# Mutating an antibody Fv against ribosomal protein L35Ae

The target is 50S ribosomal protein L35Ae from Candidatus Lokiarchaeota: MSDIVIGLKGSIVNYRMSKKIIHPRFSILMFDGITTRTDAGKKLLGHTVHWTTSSGKVMKGKITRVHGNNGAVCAHFKDGGLPGQAFGTKVTIVK

The starting Fv, numbered sequentially along each chain: VH: QVQLQQSGAELVRPGTSVKISCKASGYKVAFFEMGWVKQRPGHGLEWIGDIFPLNGTTNYNEKFKGKATLTADTSSSTAYMQLSSLTSEDSAVYFCATEPVIDTYWGQGTTLTVSS VL: DIQMTQSSSSFSVSLGDRTTITCKASEDIGRGVAWFQQKPGNAPRLLISGASTLQTGVPSRFSGSGSGKDYTLSITSLQTEDVATYYCQQELSNPYTFGGGTKLEIK

Structure prediction before any mutation:
């Protein structure tokens, strides 16, 4: 099924593209080397991601849906949404 | 709030064309695909295709190539689907739909009746 | 094309009971399944994405599960407002095919 190695990095896409959408616990991610919807779904859905603050706090998310046609995915951060400073920073697949 | 408002019901003759509109609000329409779905009684739901409004890139179900033509006008925040060479098989409810974040938002549907 | 098969076209279910609707894909779709509810005269409503993620505003009596080719939508404690037709859809590969639908009725 998935060729994704634990440790794959992804970028957090800016919420500004979704004018007036209020989903604070969901983020759109683009992972390195994943550029098609089919690859994103087969390799990424169901995986857990981490975003780590500068103080070392870990925010955990789960990849829940493919997004668009260019390999983006939606992730749900159950314990709290990512802060605005997370935009443009990296997340990592951990399991 | 995301809203998709479709044009009204159409009653048309076979062999003609029709253009259904889907006006979007509540999000940046240029940056998210607008999809189209056909529903006939007894035939369920069929995905027709989608369009990326910013650059007009389309992605069609092969079954609907030649039947459906998708366009978008970002300045009016409106997507369009033209159906050509209409037959009774084209009588259906047609929905537009979009996924700007995690949810799927749907238009209210446009009923097309093709009648001789 | 990936076929999505819902084996039952309709169920009659008692109020308050649990029911399960199944959907089988013709090939592995990697949890790329959405479930929709549709009531007559209305557009479909997304209930579940990614096989198991419940959408905001959807009652917790709905749940989804599955992987590979086999997926289920479960409703515990069925209520009158759950009378509807339910569709699965694979969202990975063009054409993004829907299952044939399963209509729930109260007996």
């Amino acid at each position: 099924m998935s060729d994704i190695v634990i440790g794959l990095k992804g970028s957090i896409v800016n919420y500004r593209m979704s004018k007036k959408i209020i989903h604070p616990r969901f983020s759109i991610l683009m992972f390195d080397g994943i550029t098609t919807r089919t690859d994103a779904g087969k390799k990424l859905l169901g995986h857990t991601v981490h975003w780590t603050t500068s103080s070392g706090k870990v925010m955990k998310g789960k990849i829940t849906r493919v997004h668009g046609n260019n390999g983006a995915v939606c992730a749900h951060f159950k314990d709290g949404g990512l802060p605005g400073q997370a935009f443009g920073t990296k997340v990592t697949i951990v399991k | 709030q995301v809203q998709l408002q479709q044009s009204g019901a159409e009653l048309v003759r076979p062999g003609t064309s029709v253009k259904i509109s889907c006006k979007a609000s509540g999000y940046k329409v240029a940056f998210f695909e607008m999809g189209w779905v056909k529903q006939r009684p007894g035939h369920g739901l069929e995905w027709i295709g989608d369009i990326f409004p910013l650059n007009g890139t389309t992605n069609y179900n092969e079954k609907f190539k030649g039947k459906a033509t998708l366009t978008a006008d970002t300045s009016s925040s409106t997507a369009y689907m033209q159906l050509s060479s209409l037959t009774s098989e084209d009588s259906a409810v047609y929905f537009c739909a979009t996924e700007p974040v995690i949810d799927t938002y749907w238009g209210q549907g446009t009923t097309l009746t093709v009648s001789s | 094309d990936i076929q999505m098969t819902q084996s039952s076209s309709s169920f009659s279910v008692s109020l308050g009971d649990r029911t399960t609707i199944t959907c089988k894909a013709s090939e592995d779709i990697g949890r790329g399944v959405a479930w929709f509810q549709q009531k007559p005269g209305n557009a479909p409503r997304l209930l579940i994405s990614g096989a198991s993620t419940l959408q905001t505003g959807v009652p917790s009596r709905f749940s989804g599960s599955g992987s590979g080719k086999d997926y289920t939508l479960s409703i515990t404690s069925l209520q009158t407002e759950d009378v509807a037709t339910y569709y699965c859809q694979q969202e990975l590969s063009n054409p993004y095919t829907f299952g044939g639908g399963t209509k729930l009725e109260i007996k």

All structures and binding effects here are computed, not measured.

## Heavy CDR3 and its neighbours

With the starting design as the baseline, heavy P100→T plus heavy V101→P raises predicted affinity. Heavy P100 packs against target I21, whereas threonine finds no steady partner. Heavy 101 trades target H23 for I28 and C74, and heavy E99 gains a salt bridge to target R37, though heavy I102 loses its hold on target F26 and R65. Shifting the rigid proline along CDR3 may seat the loop better on the nonpolar strand residues. Both mutations enter the running best.

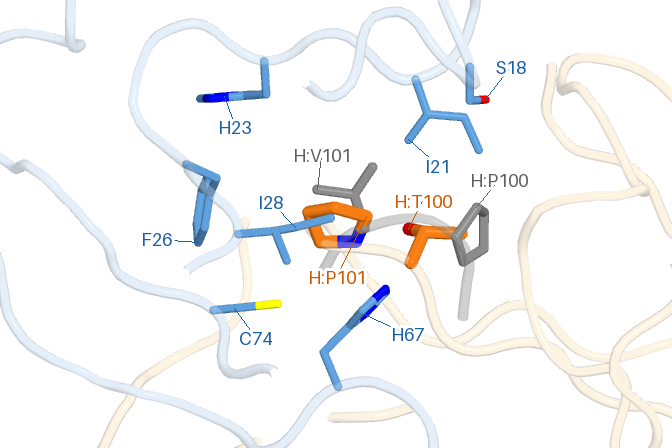
Heavy P100→T and V101→P near target I21, H23, I28 and C74, with old side chains gray, new ones orange and target residues blue. Throughout, dashed lines are the polar contacts of just the one model drawn; the discussion ignores those that don't recur across predictions.

I'd call heavy D50→L with heavy D103→G a predicted loser for binding. In CDR2, leucine cannot keep the aspartate's hydrogen bond to target N69. In CDR3, glycine gives up a faint contact with target R65, and the bridge from heavy E99 to target R37 also goes. Either mutation could be responsible.

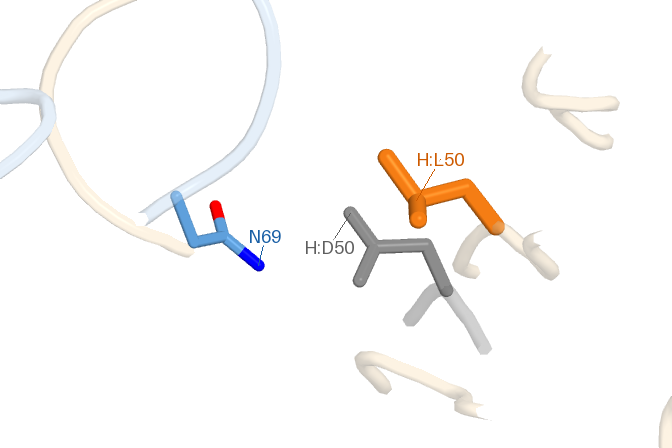
Heavy D50→L beside target N69.

The heavy I102→E, light S49→H variant shows essentially unchanged predicted binding. Glutamate only brushes target I22 and H23, where isoleucine packs on H23, while the framework histidine rests on target R65 as serine does. New packing of heavy F32 and P101 on target Y15 may offset the loss. Neither mutation is kept.

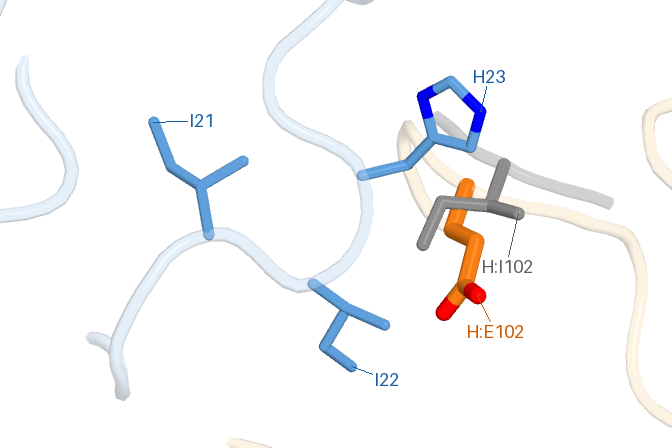
Heavy I102→E near target I21, I22 and H23.

## The CDR1 loops and light CDR3

Against the running best, heavy F32→Y plus light G32→E sharply lowers predicted affinity. No reliable pose emerges, so the new contacts are unknown. In the running best, heavy F32 packs on target H67 and light G32 grazes target L45. A charged side chain may fit poorly by that leucine, but the tyrosine's hydroxyl is not ruled out.

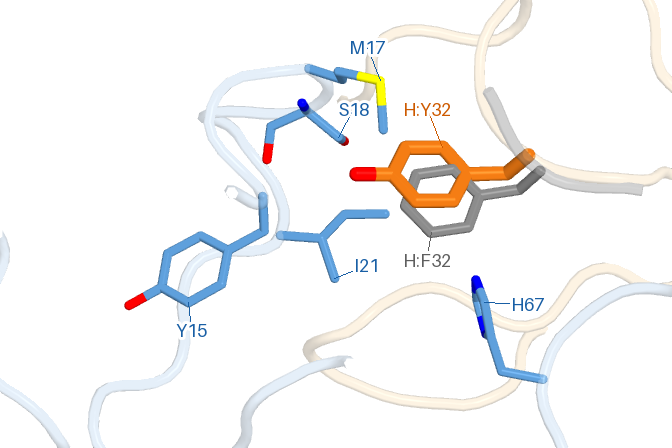
Heavy F32→Y, laid onto the earlier pose, near target Y15, M17 and H67.

I'd call light S93→K with light Y96→F neutral for predicted binding. Lysine, like serine, hardly reaches target T38. Phenylalanine keeps the ring against target R37 but lacks the hydroxyl that bonds to target N69. Heavy N59 picks up a hydrogen bond to N69, possibly compensating. The running best stands.

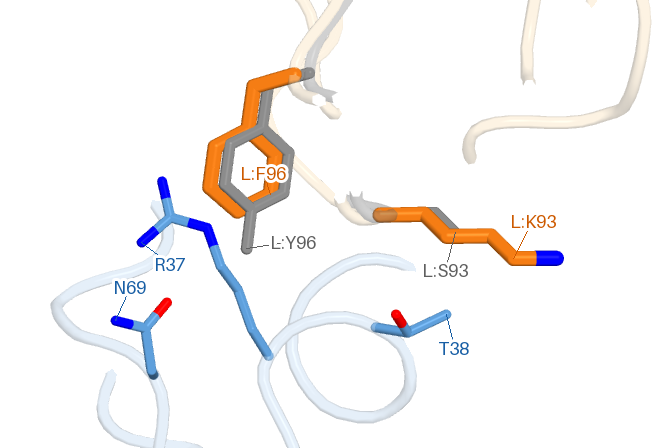
Light Y96→F and S93→K beside target R37, T38 and N69.

The light S52→K, light L92→G variant shows much poorer predicted binding, with no dependable pose. Light S52, in CDR2, only skims target K62. Light L92 packs on the target helix at G41 and hydrogen-bonds through its backbone to T38. Glycine removes that packing surface and may loosen CDR3, while lysine could bring like charges together.

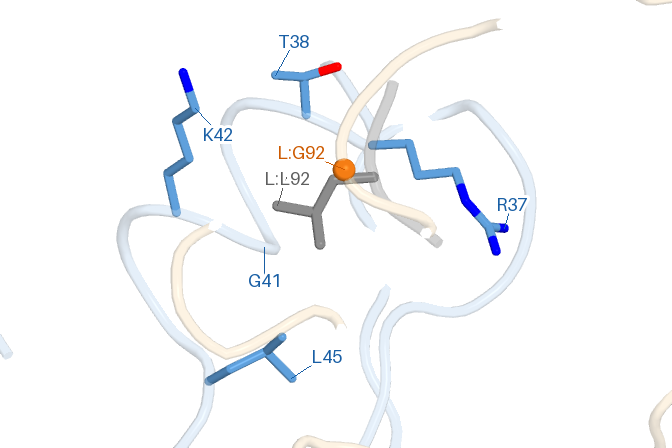
Light L92→G, laid onto the earlier pose, by target T38, G41 and K42.

## Around target R65 and the nearby helix

Relative to the running best, heavy T100→Y plus light S49→D greatly lowers predicted affinity, and the complex cannot be placed reliably. Heavy T100 has no steady partner, and light S49 lies against target R65. Aspartate looks complementary, but heavy E99 and light E91 already pair with that arginine. Excess negative charge or the tyrosine's bulk could be at fault.

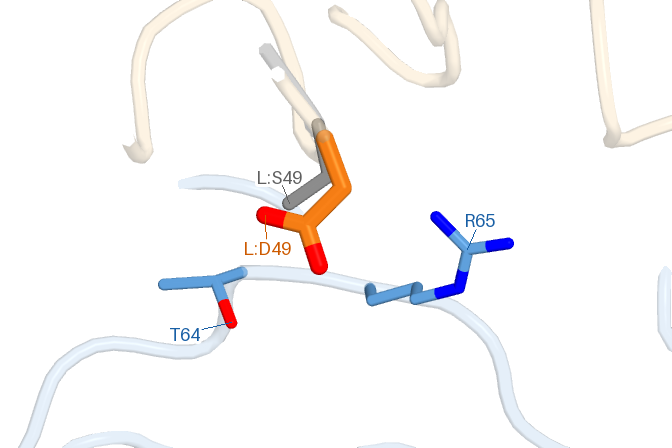
Light S49→D beside target T64 and R65.

I'd call light S52→K with light E91→G a loser for predicted binding. The lysine makes no lasting contact. Glycine keeps the backbone hydrogen bond to target R37 but loses the salt bridge to R65, and heavy E99 and T104 also let go of R65. Light E91 seems to organize this polar cluster. A pose survives with light K52 here, casting suspicion on light L92→G in the earlier pair.

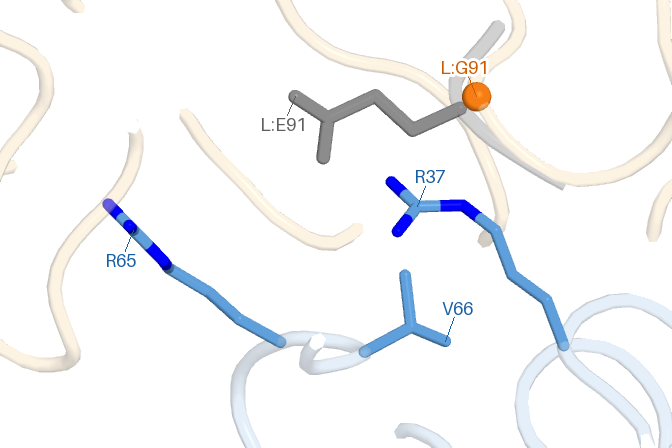
Light E91→G near target R37, R65 and V66.

The light G50→E, light L92→R variant shows far poorer predicted binding and no trustworthy pose. Light G50, in CDR2, makes a backbone-to-backbone hydrogen bond with the target strand at T64, a close approach that a side chain could obstruct. Arginine at light 92 would put positive charge near target R37 and K42. Both explanations are plausible.

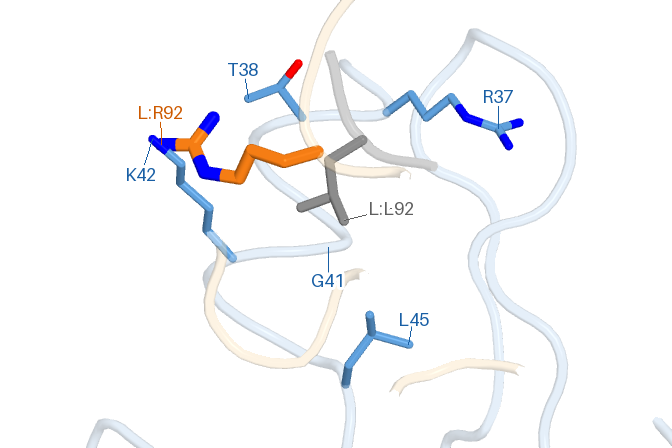
Light L92→R, laid onto the earlier pose, near target R37, G41 and K42.

With the running best as the baseline, heavy F32→Y plus light E91→W steeply lowers predicted affinity. No convincing pose forms. Tryptophan is bulky and cannot replace the salt bridge to target R65. However, both variants with heavy Y32 fare badly, so the tyrosine near target H67 remains a suspect.

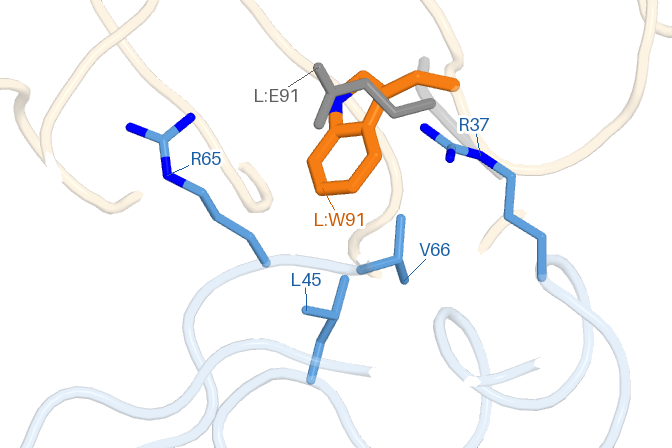
Light E91→W among target R37, L45, R65 and V66.

## Position 32 in each chain

I'd call heavy F32→L with light R31→Y neutral in the predictions. Leucine swaps target H67 for the nonpolar M17 and I21, tyrosine packs on target L45 just as arginine does, and heavy I102 regains target F26. Heavy 32 apparently need not be aromatic. Neither mutation is carried forward.

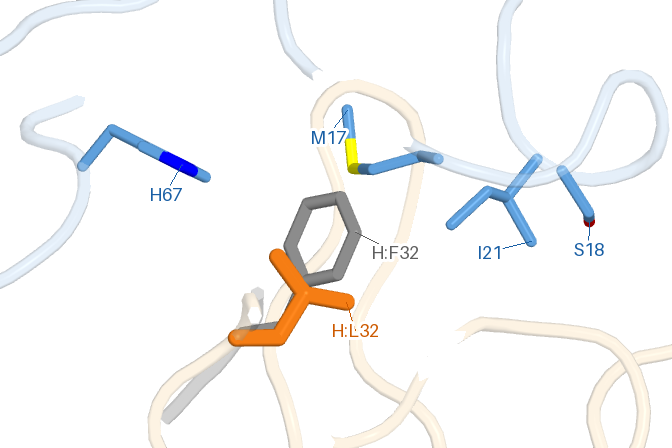
Heavy F32→L near target M17, I21 and H67.

The heavy F32→L, light G32→Y variant shows much poorer predicted binding and yields no reliable pose. Since the previous variant tolerates that leucine, the tyrosine is the likelier cause. Glycine sits just off target L45, probably leaving too little room for a ring.

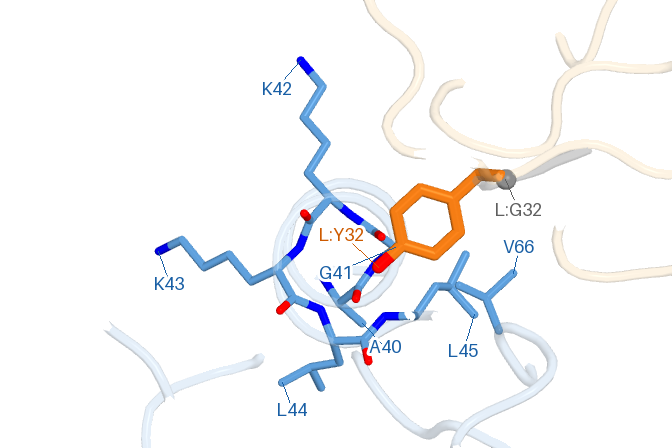
Light G32→Y, laid onto the earlier pose, by target G41, L45 and V66.

## The CDR2 loops and light CDR1

Compared with the running best, heavy D50→F plus light T53→F raises predicted affinity. Heavy F50 drops the hydrogen bond to target N69 and finds no steady replacement, so that bond appears dispensable. Light F53 keeps threonine's packing on target T64 and extends it to G46, where the absent side chain may let a ring lie close. Heavy I102 also packs on target F26, and light S49 bonds to the backbone of target T64. The contacts suggest light F53 matters more, though it is not tested alone. Both join the running best.

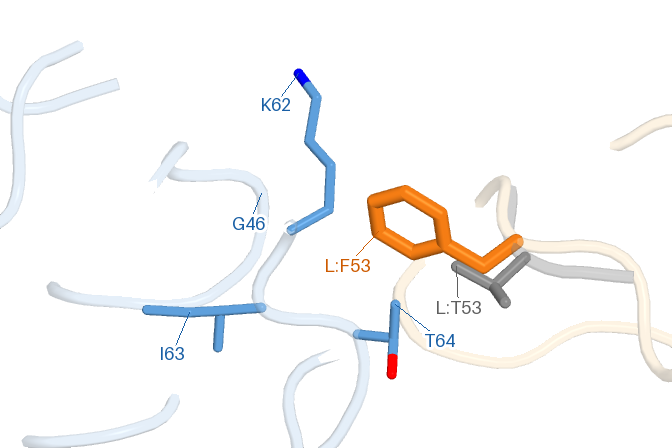
Light T53→F against target G46, K62 and T64.

I'd call light G32→R with light F53→A a heavy loser for predicted binding. No dependable pose remains. Alanine removes the ring that covers target G46 and T64, while arginine puts a long, charged side chain into the apparently tight space by target L45. Their effects cannot be separated.

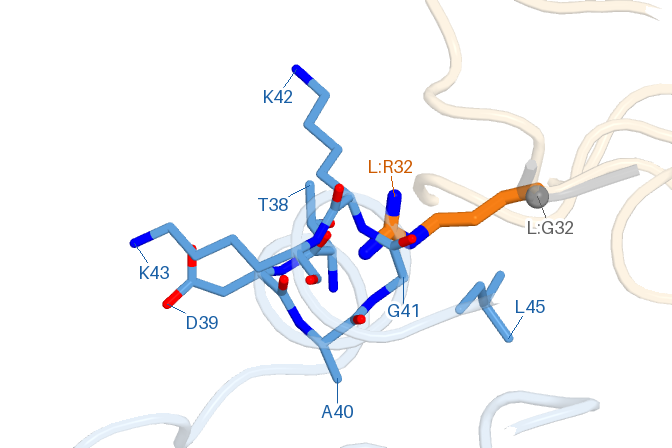
Light G32→R, laid onto the earlier pose, near target G41, K42 and L45.

## Light CDR3 and the adjoining loops

The light L92→A, light S93→T variant shows far poorer predicted binding, and the pose shifts. Alanine contacts target K42 in place of leucine's T38 and G41, while threonine now packs on and hydrogen-bonds to T38. New salt bridges form, from heavy E33 to target R37 and from light E27 to target K42. But heavy E99 loses target R37, heavy P101 loses I28, and light R31 loses L45. The leucine may be what holds the Fv in register.

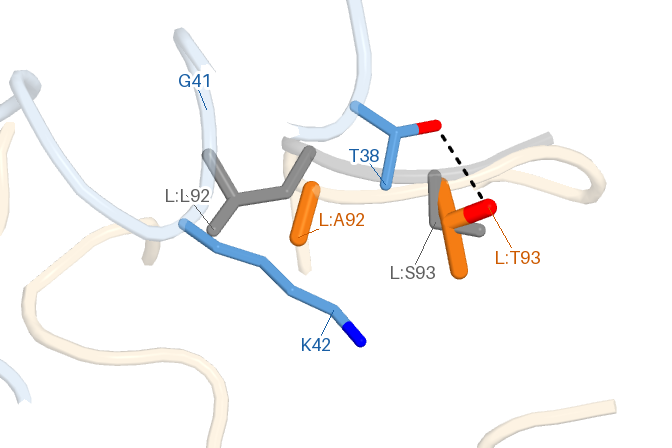
Light L92→A and S93→T by target T38, G41 and K42, with the old binder laid onto the new pose.

Against the running best, heavy F32→E plus light N94→L raises predicted affinity. The phenylalanine by now only grazes target H67, whereas glutamate hydrogen-bonds to target Y15 and packs on M17. Nearby, heavy G26 and F31 engage target S18 and R16, suggesting that CDR1 settles closer to this loop. Light L92 adds target V66, while heavy I102 loses H23. Light 94 has no steady contact before or after, so its share is unexplained. Both mutations go into the running best.

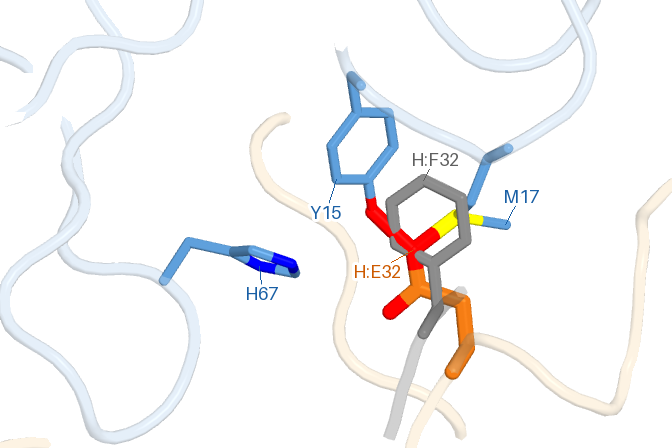
Heavy F32→E near target Y15, M17 and H67.

I'd call light G32→T with light S93→E neutral for predicted binding. Threonine hydrogen-bonds to the backbone of target G41 and packs on L45 and V66, so a small side chain can fit here. Glutamate bonds to target T38. Meanwhile light L92 gains packing on target T38 and K42 but loses V66 and its backbone bond to T38, perhaps cancelling the gains. The running best is unchanged.

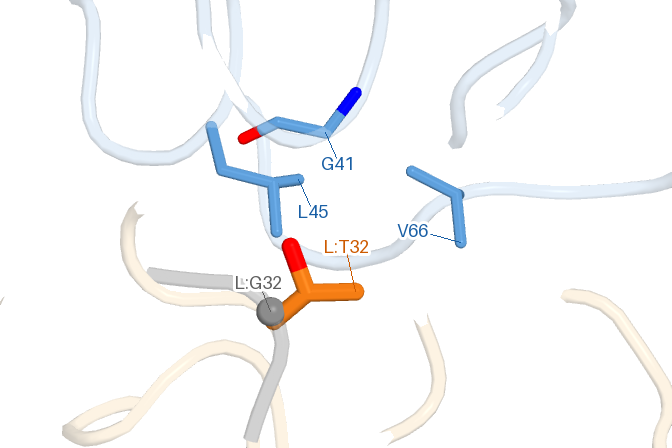
Light G32→T beside target G41, L45 and V66.

The light G30→Y, light E91→Q variant shows much poorer predicted binding, without a credible pose. Light G30, in CDR1, skims target G41 and K42, where tyrosine could crowd the helix. Glutamine keeps glutamate's shape but not the charge that pairs with target R65. Either could be responsible.

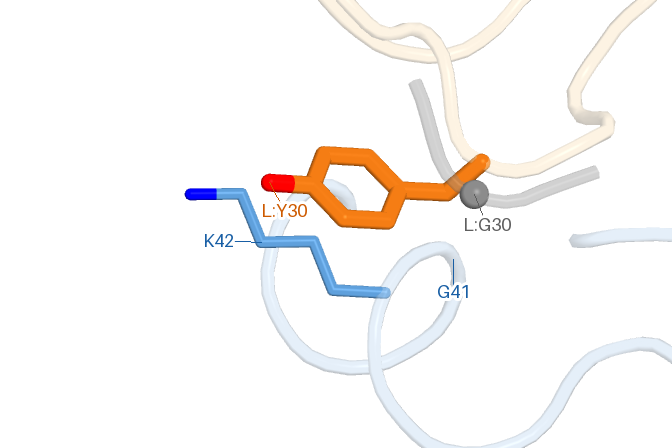
Light G30→Y beside target G41 and K42.

## The whole interface

The best design carries heavy F32→E, D50→F, P100→T and V101→P with light T53→F and N94→L. It has a confident modelled interface and far better predicted binding than the start.

Its sequence: VH: QVQLQQSGAELVRPGTSVKISCKASGYKVAFEEMGWVKQRPGHGLEWIGFIFPLNGTTNYNEKFKGKATLTADTSSSTAYMQLSSLTSEDSAVYFCATETPIDTYWGQGTTLTVSS VL: DIQMTQSSSSFSVSLGDRTTITCKASEDIGRGVAWFQQKPGNAPRLLISGASFLQTGVPSRFSGSGSGKDYTLSITSLQTEDVATYYCQQELSLPYTFGGGTKLEIK

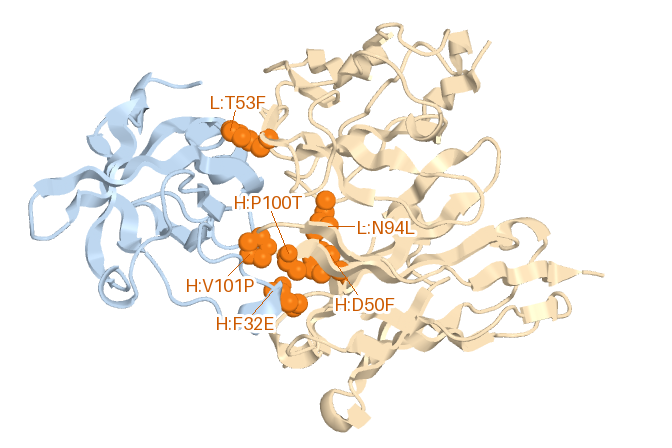
The final complex, with the target pale blue, the binder pale orange and side chains that differ from the start as orange spheres.

The predictions favor acidic side chains at light 91 and heavy 99 around target R65, with heavy E99 also reaching R37. Heavy T104 and light S49 support this cluster, and light Y96 lays a ring against target R37.

Around that centre, they favor proline at heavy 101 against target Y15, I28, H67 and C74, with heavy T100 by target M17 and I21. They also favor leucine at light 92 on the helix, an aromatic at light 53 over target G46 and T64, and glutamate at heavy 32 bonding to target Y15. Light 31, light 93 and heavy 102 appear more forgiving.

The predictions argue against removing the charge at light 91, replacing light L92, or putting large side chains at light 32, where glycine or threonine fits. They also lean toward keeping glycine at light 30 and 50 and avoiding tyrosine at heavy 32. Because every variant pairs mutations, these preferences for single positions remain inferences.